# Fitting a nanobody to a greasy patch with a polar rim

How do you cover a patch of valine, isoleucine and methionine while satisfying the charged and polar groups around it? That was the problem posed by this site on a DUF2187 domain-containing protein from Enterococcus.

The target: MAKKSKDLIGVGTFVHCQSVMGQTIKGKVEVINQYTVIAFDGEFRHVVTKKQLKDLGYSLPNKRKK

The starting nanobody: QWQLVESGGGLVQAGGSLRLSCTASGFTVSITPMGWYRQTAGNEREWVAFIDPGGFTMYADSVKGRFTISRDNAKNTVYLQMNSLKPEDTAVYYCAAISEDGNTFDHWGQGTPVTVSS

A model of the two together, with the target as the first chain:
Amino acid sequence: MAKKSKDLIGVGTFVHCQSVMGQTIKGKVEVINQYTVIAFDGEFRHVVTKKQLKDLGYSLPNKRKK
Amino acid sequence: QWQLVESGGGLVQAGGSLRLSCTASGFTVSITPMGWYRQTAGNEREWVAFIDPGGFTMYADSVKGRFTISRDNAKNTVYLQMNSLKPEDTAVYYCAAISEDGNTFDHWGQGTPVTVSS
């Protein structure tokens, strides 16, 4: 399990998580979509749900933030 | 209940095209991460394509440039346009969705068989 950060996830942030395919990956965030995040591991791009990132303790922006 | 119903499969010659449809009920496709998978007998399901609520798409390397996932929100339907079909594309194709509580695809259609002959 990667060490969790309270930092807001943004483009360029590294995440260690499970992709929607069930694969454990370590990747740099490239795209933040409404429901998902795209992370690049140096070779492949992976789709990860924002729900999983929140469950792992990451903080994530929404378009409308308080 | 969430339901996914695939259609459009069949027999097609190599080099041909098919468009698969997946009509959803019980939920709205425009706000749901959706995908297509395929499976041959005795093997695990292989991911094919993904579409996110915001319209972002991704494809398996084996189909990139040949297959296109899209959706029609008014019809609550997701499509897979399959062009330049090869015999190795022969499989049962499944539509799938990620529920609000899910981290991976957890709702599946019944599948629609596609056979590509040479």

Every structure and verdict here came from prediction, not measurement. Numbering runs sequentially along each chain, without antibody conventions. All changes were in the binder, and each variant faced the baseline, the best design up to then.

## Phe50Ile + Phe56Trp + Ile98Trp + Glu100Arg

In CDR2, Phe50 and Phe56 touched target Val47 and Ile38, respectively. In CDR3, Ile98 met target Val20, while Glu100 grazed Tyr35 and Lys51. The variant was predicted to bind more loosely than the baseline. It had no reliable placement; perhaps two tryptophans were too bulky.

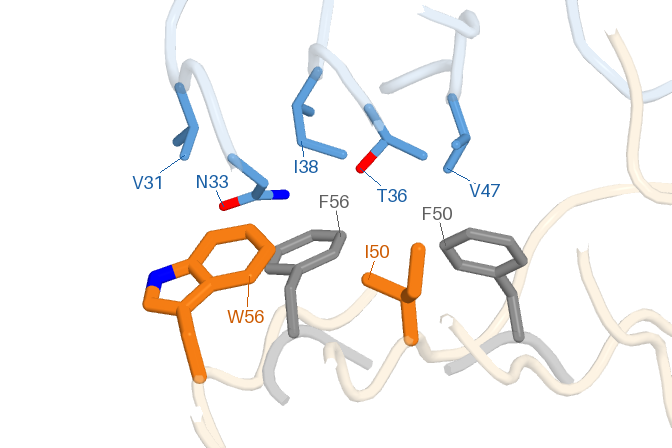
Phe56Trp and Phe50Ile near target Ile38 and Val47, with old side chains gray, new ones orange and target residues blue. Dashes in these pictures mark polar contacts in a single prediction; the text follows the consensus of the predictions, so the two can differ.

## Phe56Leu + Ser99Ala

Phe56 rested on target Ile38, while Ser99 had no steady partner. Predicted engagement waned. With the binding geometry uncertain, neither change could be singled out.

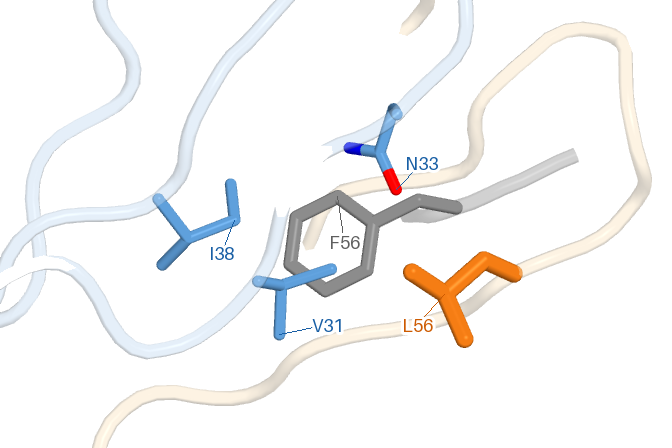
Phe56Leu near target Val31, Asn33 and Ile38.

## Phe50Tyr + Asp52Tyr + Asn103Glu + Thr104Ile

Asp52 hydrogen-bonded to target Asn33 and Thr36, while Phe50, Asn103 and Thr104 touched target Val47, Gln52 and Val20, respectively. The variant lost predicted affinity. No dependable pose emerged, possibly because the aspartate's bonds were needed.

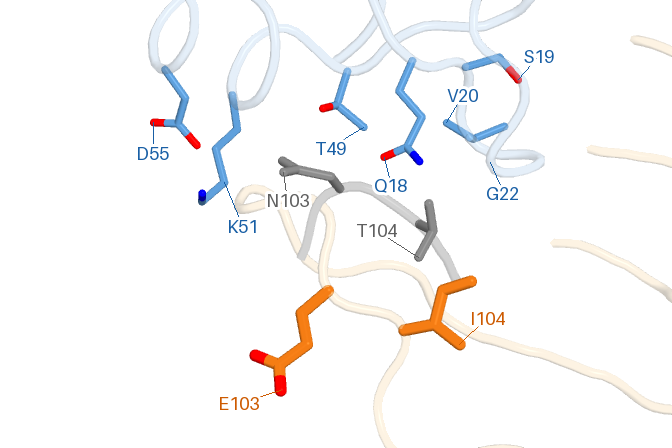
Asn103Glu and Thr104Ile, overlaid on the baseline pose, near target Val20, Lys51 and Asp55.

## Ile98Ala + Glu100Gly + Gly102Arg + Asn103Tyr

Within CDR3, Ile98 touched target Val20 and Asn103 target Gln52. Glu100 and Gly102 only skimmed the target around Lys51. Modelled binding was looser than the baseline's. Contacts could not be assigned, though trimming Ile98 may have cost hydrophobic packing.

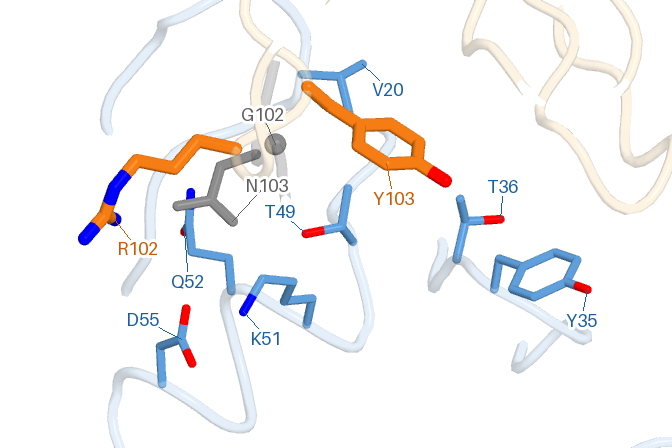
Asn103Tyr and Gly102Arg near target Thr49, Lys51, Gln52 and Asp55.

## Phe50Met + Phe56Met + Gly102Ser + Asn103Tyr

The phenylalanines lay against target Val47 and Ile38, Gly102 brushed target Thr49 and Lys51, and Asn103 met target Gln52. Predicted engagement intensified greatly, and this became the baseline.

Met50 spanned target Val20 and Val47, and Met56 reached target Ile38 and Arg45. Tyr103 lay along the target helix at Lys51, Gln52 and Asp55, hydrogen-bonding to Asp55, while Ser102 made little contact. Nearby, Thr104 gained a hydrogen bond to target Val20's backbone, though Phe105 left that valine. Flexible methionines plausibly followed this surface better than rigid rings, but four changes came together.

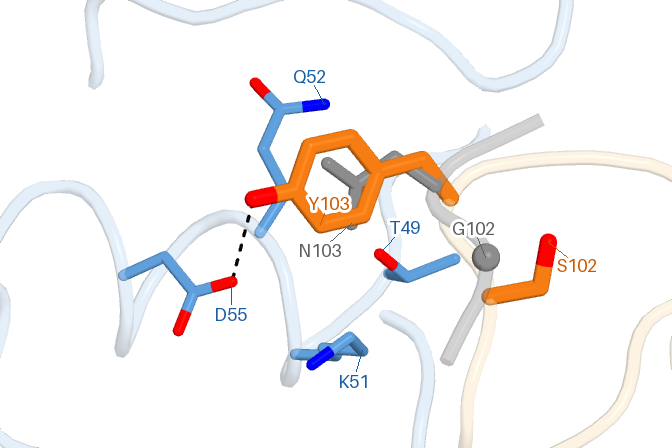
Asn103Tyr and Gly102Ser beside target Thr49, Lys51, Gln52 and Asp55.

## Met50Phe

This change restored phenylalanine where Met50 bridged target Val20 and Val47. The variant lost much predicted affinity. The ring reached only Val47, and binder Met58 replaced Met56 against target Arg45. This isolated Met50 as a contributor, probably through its reach across both valines.

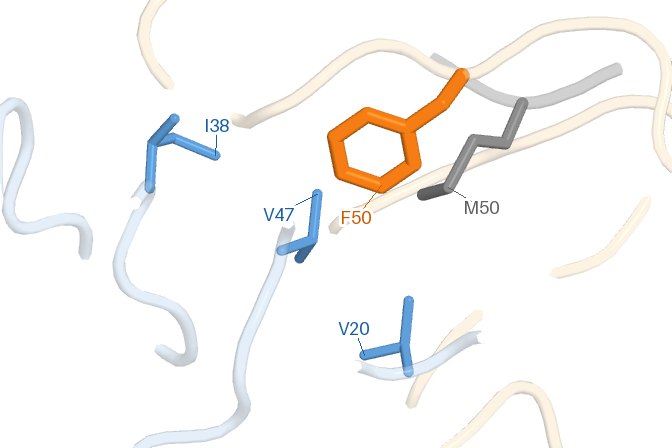
Met50Phe among target Val20, Ile38 and Val47.

## Ile98Arg + Tyr103Leu

Ile98 touched target Val20 and made a backbone hydrogen bond to Tyr35, while Tyr103 held the target helix. Binding was predicted to be far looser than the baseline's. The pose was unresolved, but arginine likely put charge against a greasy surface, and leucine had no hydroxyl for target Asp55.

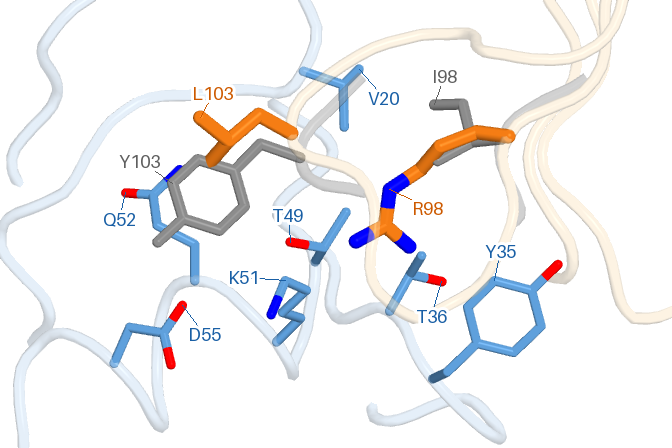
Tyr103Leu and Ile98Arg, overlaid on the baseline pose, near target Val20, Tyr35 and Asp55.

## Asp52Arg + Tyr103Leu

Asp52 hydrogen-bonded to target Asn33 and touched Ile38; Tyr103 bonded to target Asp55. Computed engagement waned sharply. No trustworthy complex formed, perhaps because both hydrogen bonds were disrupted at once.

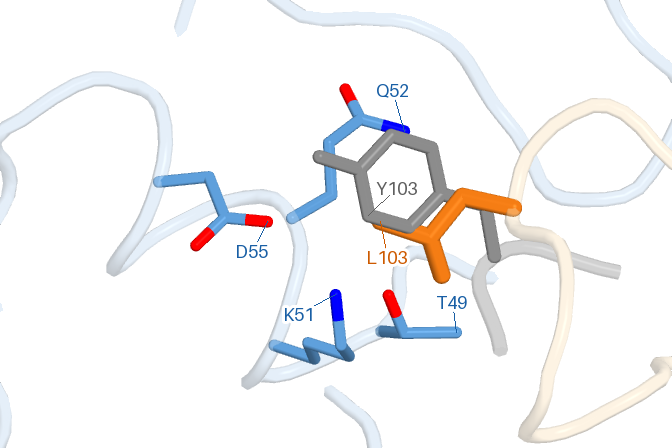
Tyr103Leu near target Lys51, Gln52 and Asp55.

## Thr32Asp

In CDR1, Thr32 hydrogen-bonded to target Tyr35. The variant lost predicted affinity. Yet aspartate touched target Gln34 and Tyr35, bonding to the backbone of Tyr35 and Thr36 and to Thr36's side chain. Meanwhile, binder Met50 and Ile98 both left target Val20, so the polar gains apparently failed to repay lost packing.

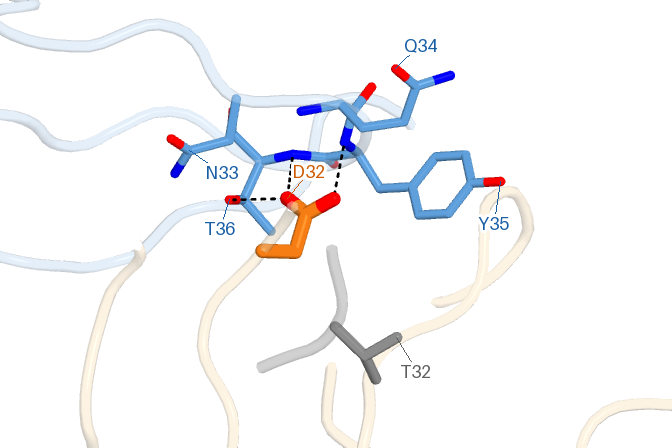
Thr32Asp beside target Gln34, Tyr35 and Thr36.

## Pro33Leu + Gly54Tyr

Pro33 sat against target Tyr35 and Thr36, and Gly54 grazed target Asn33. Expected binding was much looser than the baseline's. Leu33 instead reached target Val20 and Val47, and Tyr54 found target Val31 and Ile38. The added contacts did not explain the loss, though leaving Tyr35 and Thr36 might.

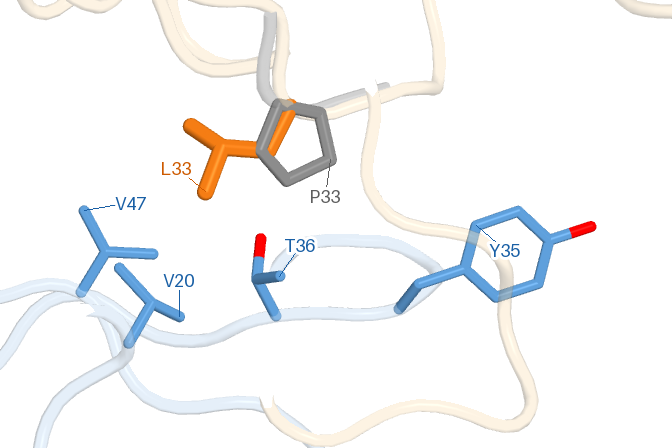
Pro33Leu among target Val20, Tyr35, Thr36 and Val47.

## Pro33Val

The same proline, against target Tyr35 and Thr36, now became valine. Predicted engagement intensified, and the change was carried forward. Val33 kept only the Thr36 contact, while Met50 gained target Met21. A small branched residue may have let its neighbors settle closer.

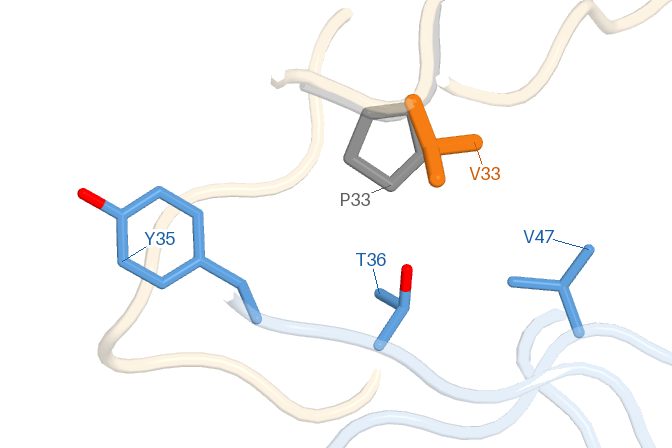
Pro33Val near target Tyr35, Thr36 and Val47.

## Ile31Leu + Glu100Arg

Both original residues leaned on target Tyr35 in this baseline. The variant lost a great deal of predicted affinity. Arg100 still touched the ring, but Leu31 had no steady partner, and Thr104 lost its bond to target Val20's backbone. Altered branching, reversed charge or both could have been responsible.

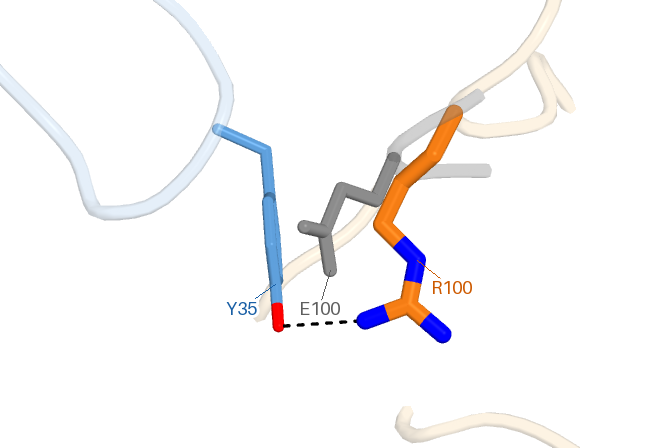
Glu100Arg beside target Tyr35.

## Val33Thr + Met58Gln + Ile98Ala + Tyr103Ile

Val33 touched target Thr36, Met58 skimmed target Arg45, Ile98 met target Val20, and Tyr103 lay along the helix. Predicted binding was far looser than the baseline's. The placement was unreliable; reduced packing and the missing tyrosine hydroxyl were plausible causes.

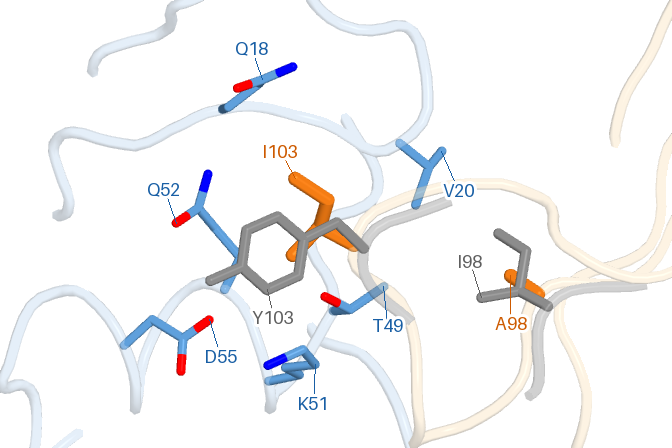
Tyr103Ile and Ile98Ala near target Val20, Gln52 and Asp55.

## Tyr103Asn

What about the tyrosine alone, with its contacts to target Lys51, Gln52 and Asp55? With asparagine restored, predicted engagement persisted about unchanged, and the baseline kept tyrosine. Asn103 touched target Gln52 and hydrogen-bonded to its backbone. One polar attachment seemingly substituted for another, so the ring looked dispensable.

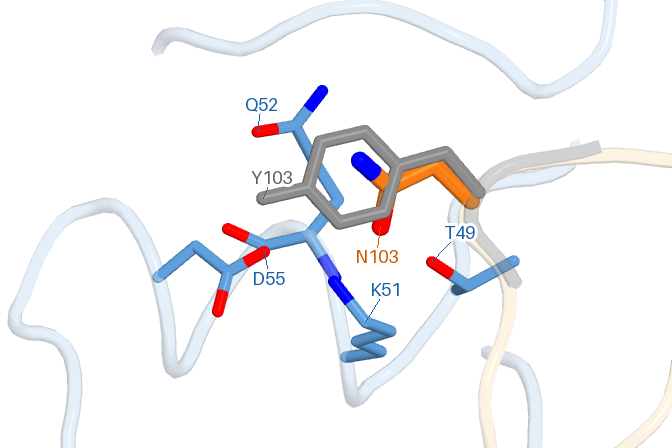
Tyr103Asn beside target Lys51, Gln52 and Asp55.

## Glu100Pro + Tyr103His

Glu100 rested on target Tyr35, and Tyr103 bonded to target Asp55. The variant gained predicted affinity and became the baseline. Pro100 kept the Tyr35 contact, while His103 retained the helix contacts and hydrogen-bonded to both target Gln52 and Asp55. The extra bond or a stiffer loop may have helped, but neither change was tested alone.

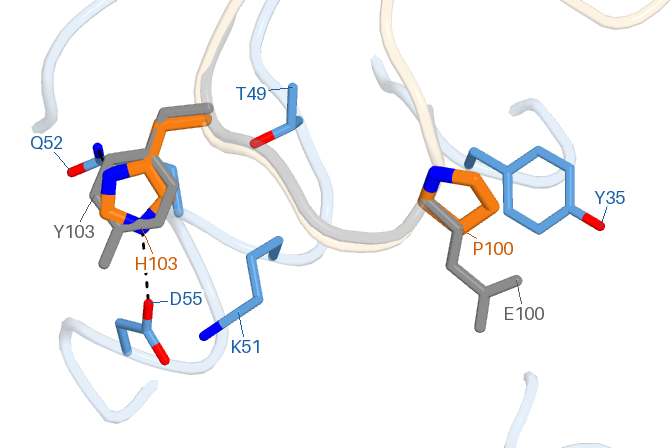
Tyr103His and Glu100Pro near target Tyr35, Gln52 and Asp55.

## Ile31Leu + Pro100Thr + Ser102Asp + Thr104Ser

Ile31 and Pro100 touched target Tyr35, Ser102's backbone bonded to target Thr49, and Thr104 both packed against target Val20 and bonded to its backbone. Computed binding was far looser than the baseline's. No credible pose remained, perhaps because packing suffered at Tyr35 and Val20 together.

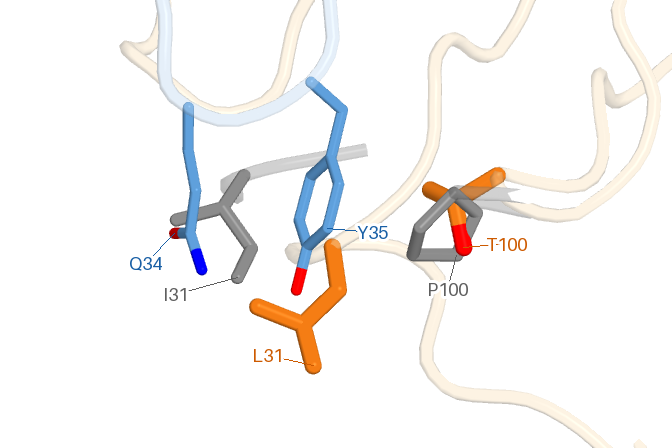
Pro100Thr and Ile31Leu near target Gln34 and Tyr35.

## Pro33Val + Phe50Met + Phe56Met + Glu100Pro + Gly102Ser + Asn103His

These accumulated changes gave the best design, which had a confidently modelled interface and was predicted to bind far better than the start.

Its sequence: QWQLVESGGGLVQAGGSLRLSCTASGFTVSITVMGWYRQTAGNEREWVAMIDPGGMTMYADSVKGRFTISRDNAKNTVYLQMNSLKPEDTAVYYCAAISPDSHTFDHWGQGTPVTVSS

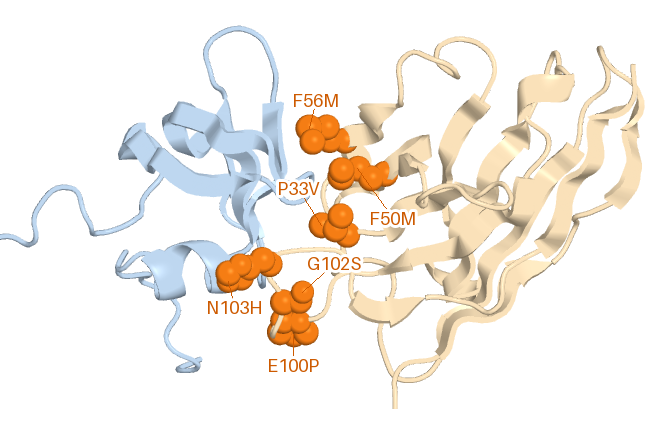
The final complex, with target pale blue, binder pale orange and changed side chains as orange spheres.

So what did this target want? Over its Val20, Met21 and Ile38, the predictions favored adaptable hydrophobic side chains: methionine at binder position 50 most clearly, accompanied by Met56, Ile98 and framework Trp47. Around target Tyr35 and Thr36, they favored compact aliphatic residues, with direct evidence for Val33 and shared evidence for Ile31 and Pro100.

At the rim, they favored hydrogen-bonding partners: Asp52 for target Asn33, Thr104 for target Val20's backbone, and a polar residue such as histidine at 103 for the helix. They disfavored phenylalanine at 50 and polar contacts bought at the expense of target Val20. Variants introducing arginine, or an aliphatic residue at 103, also fared poorly, though always alongside other changes.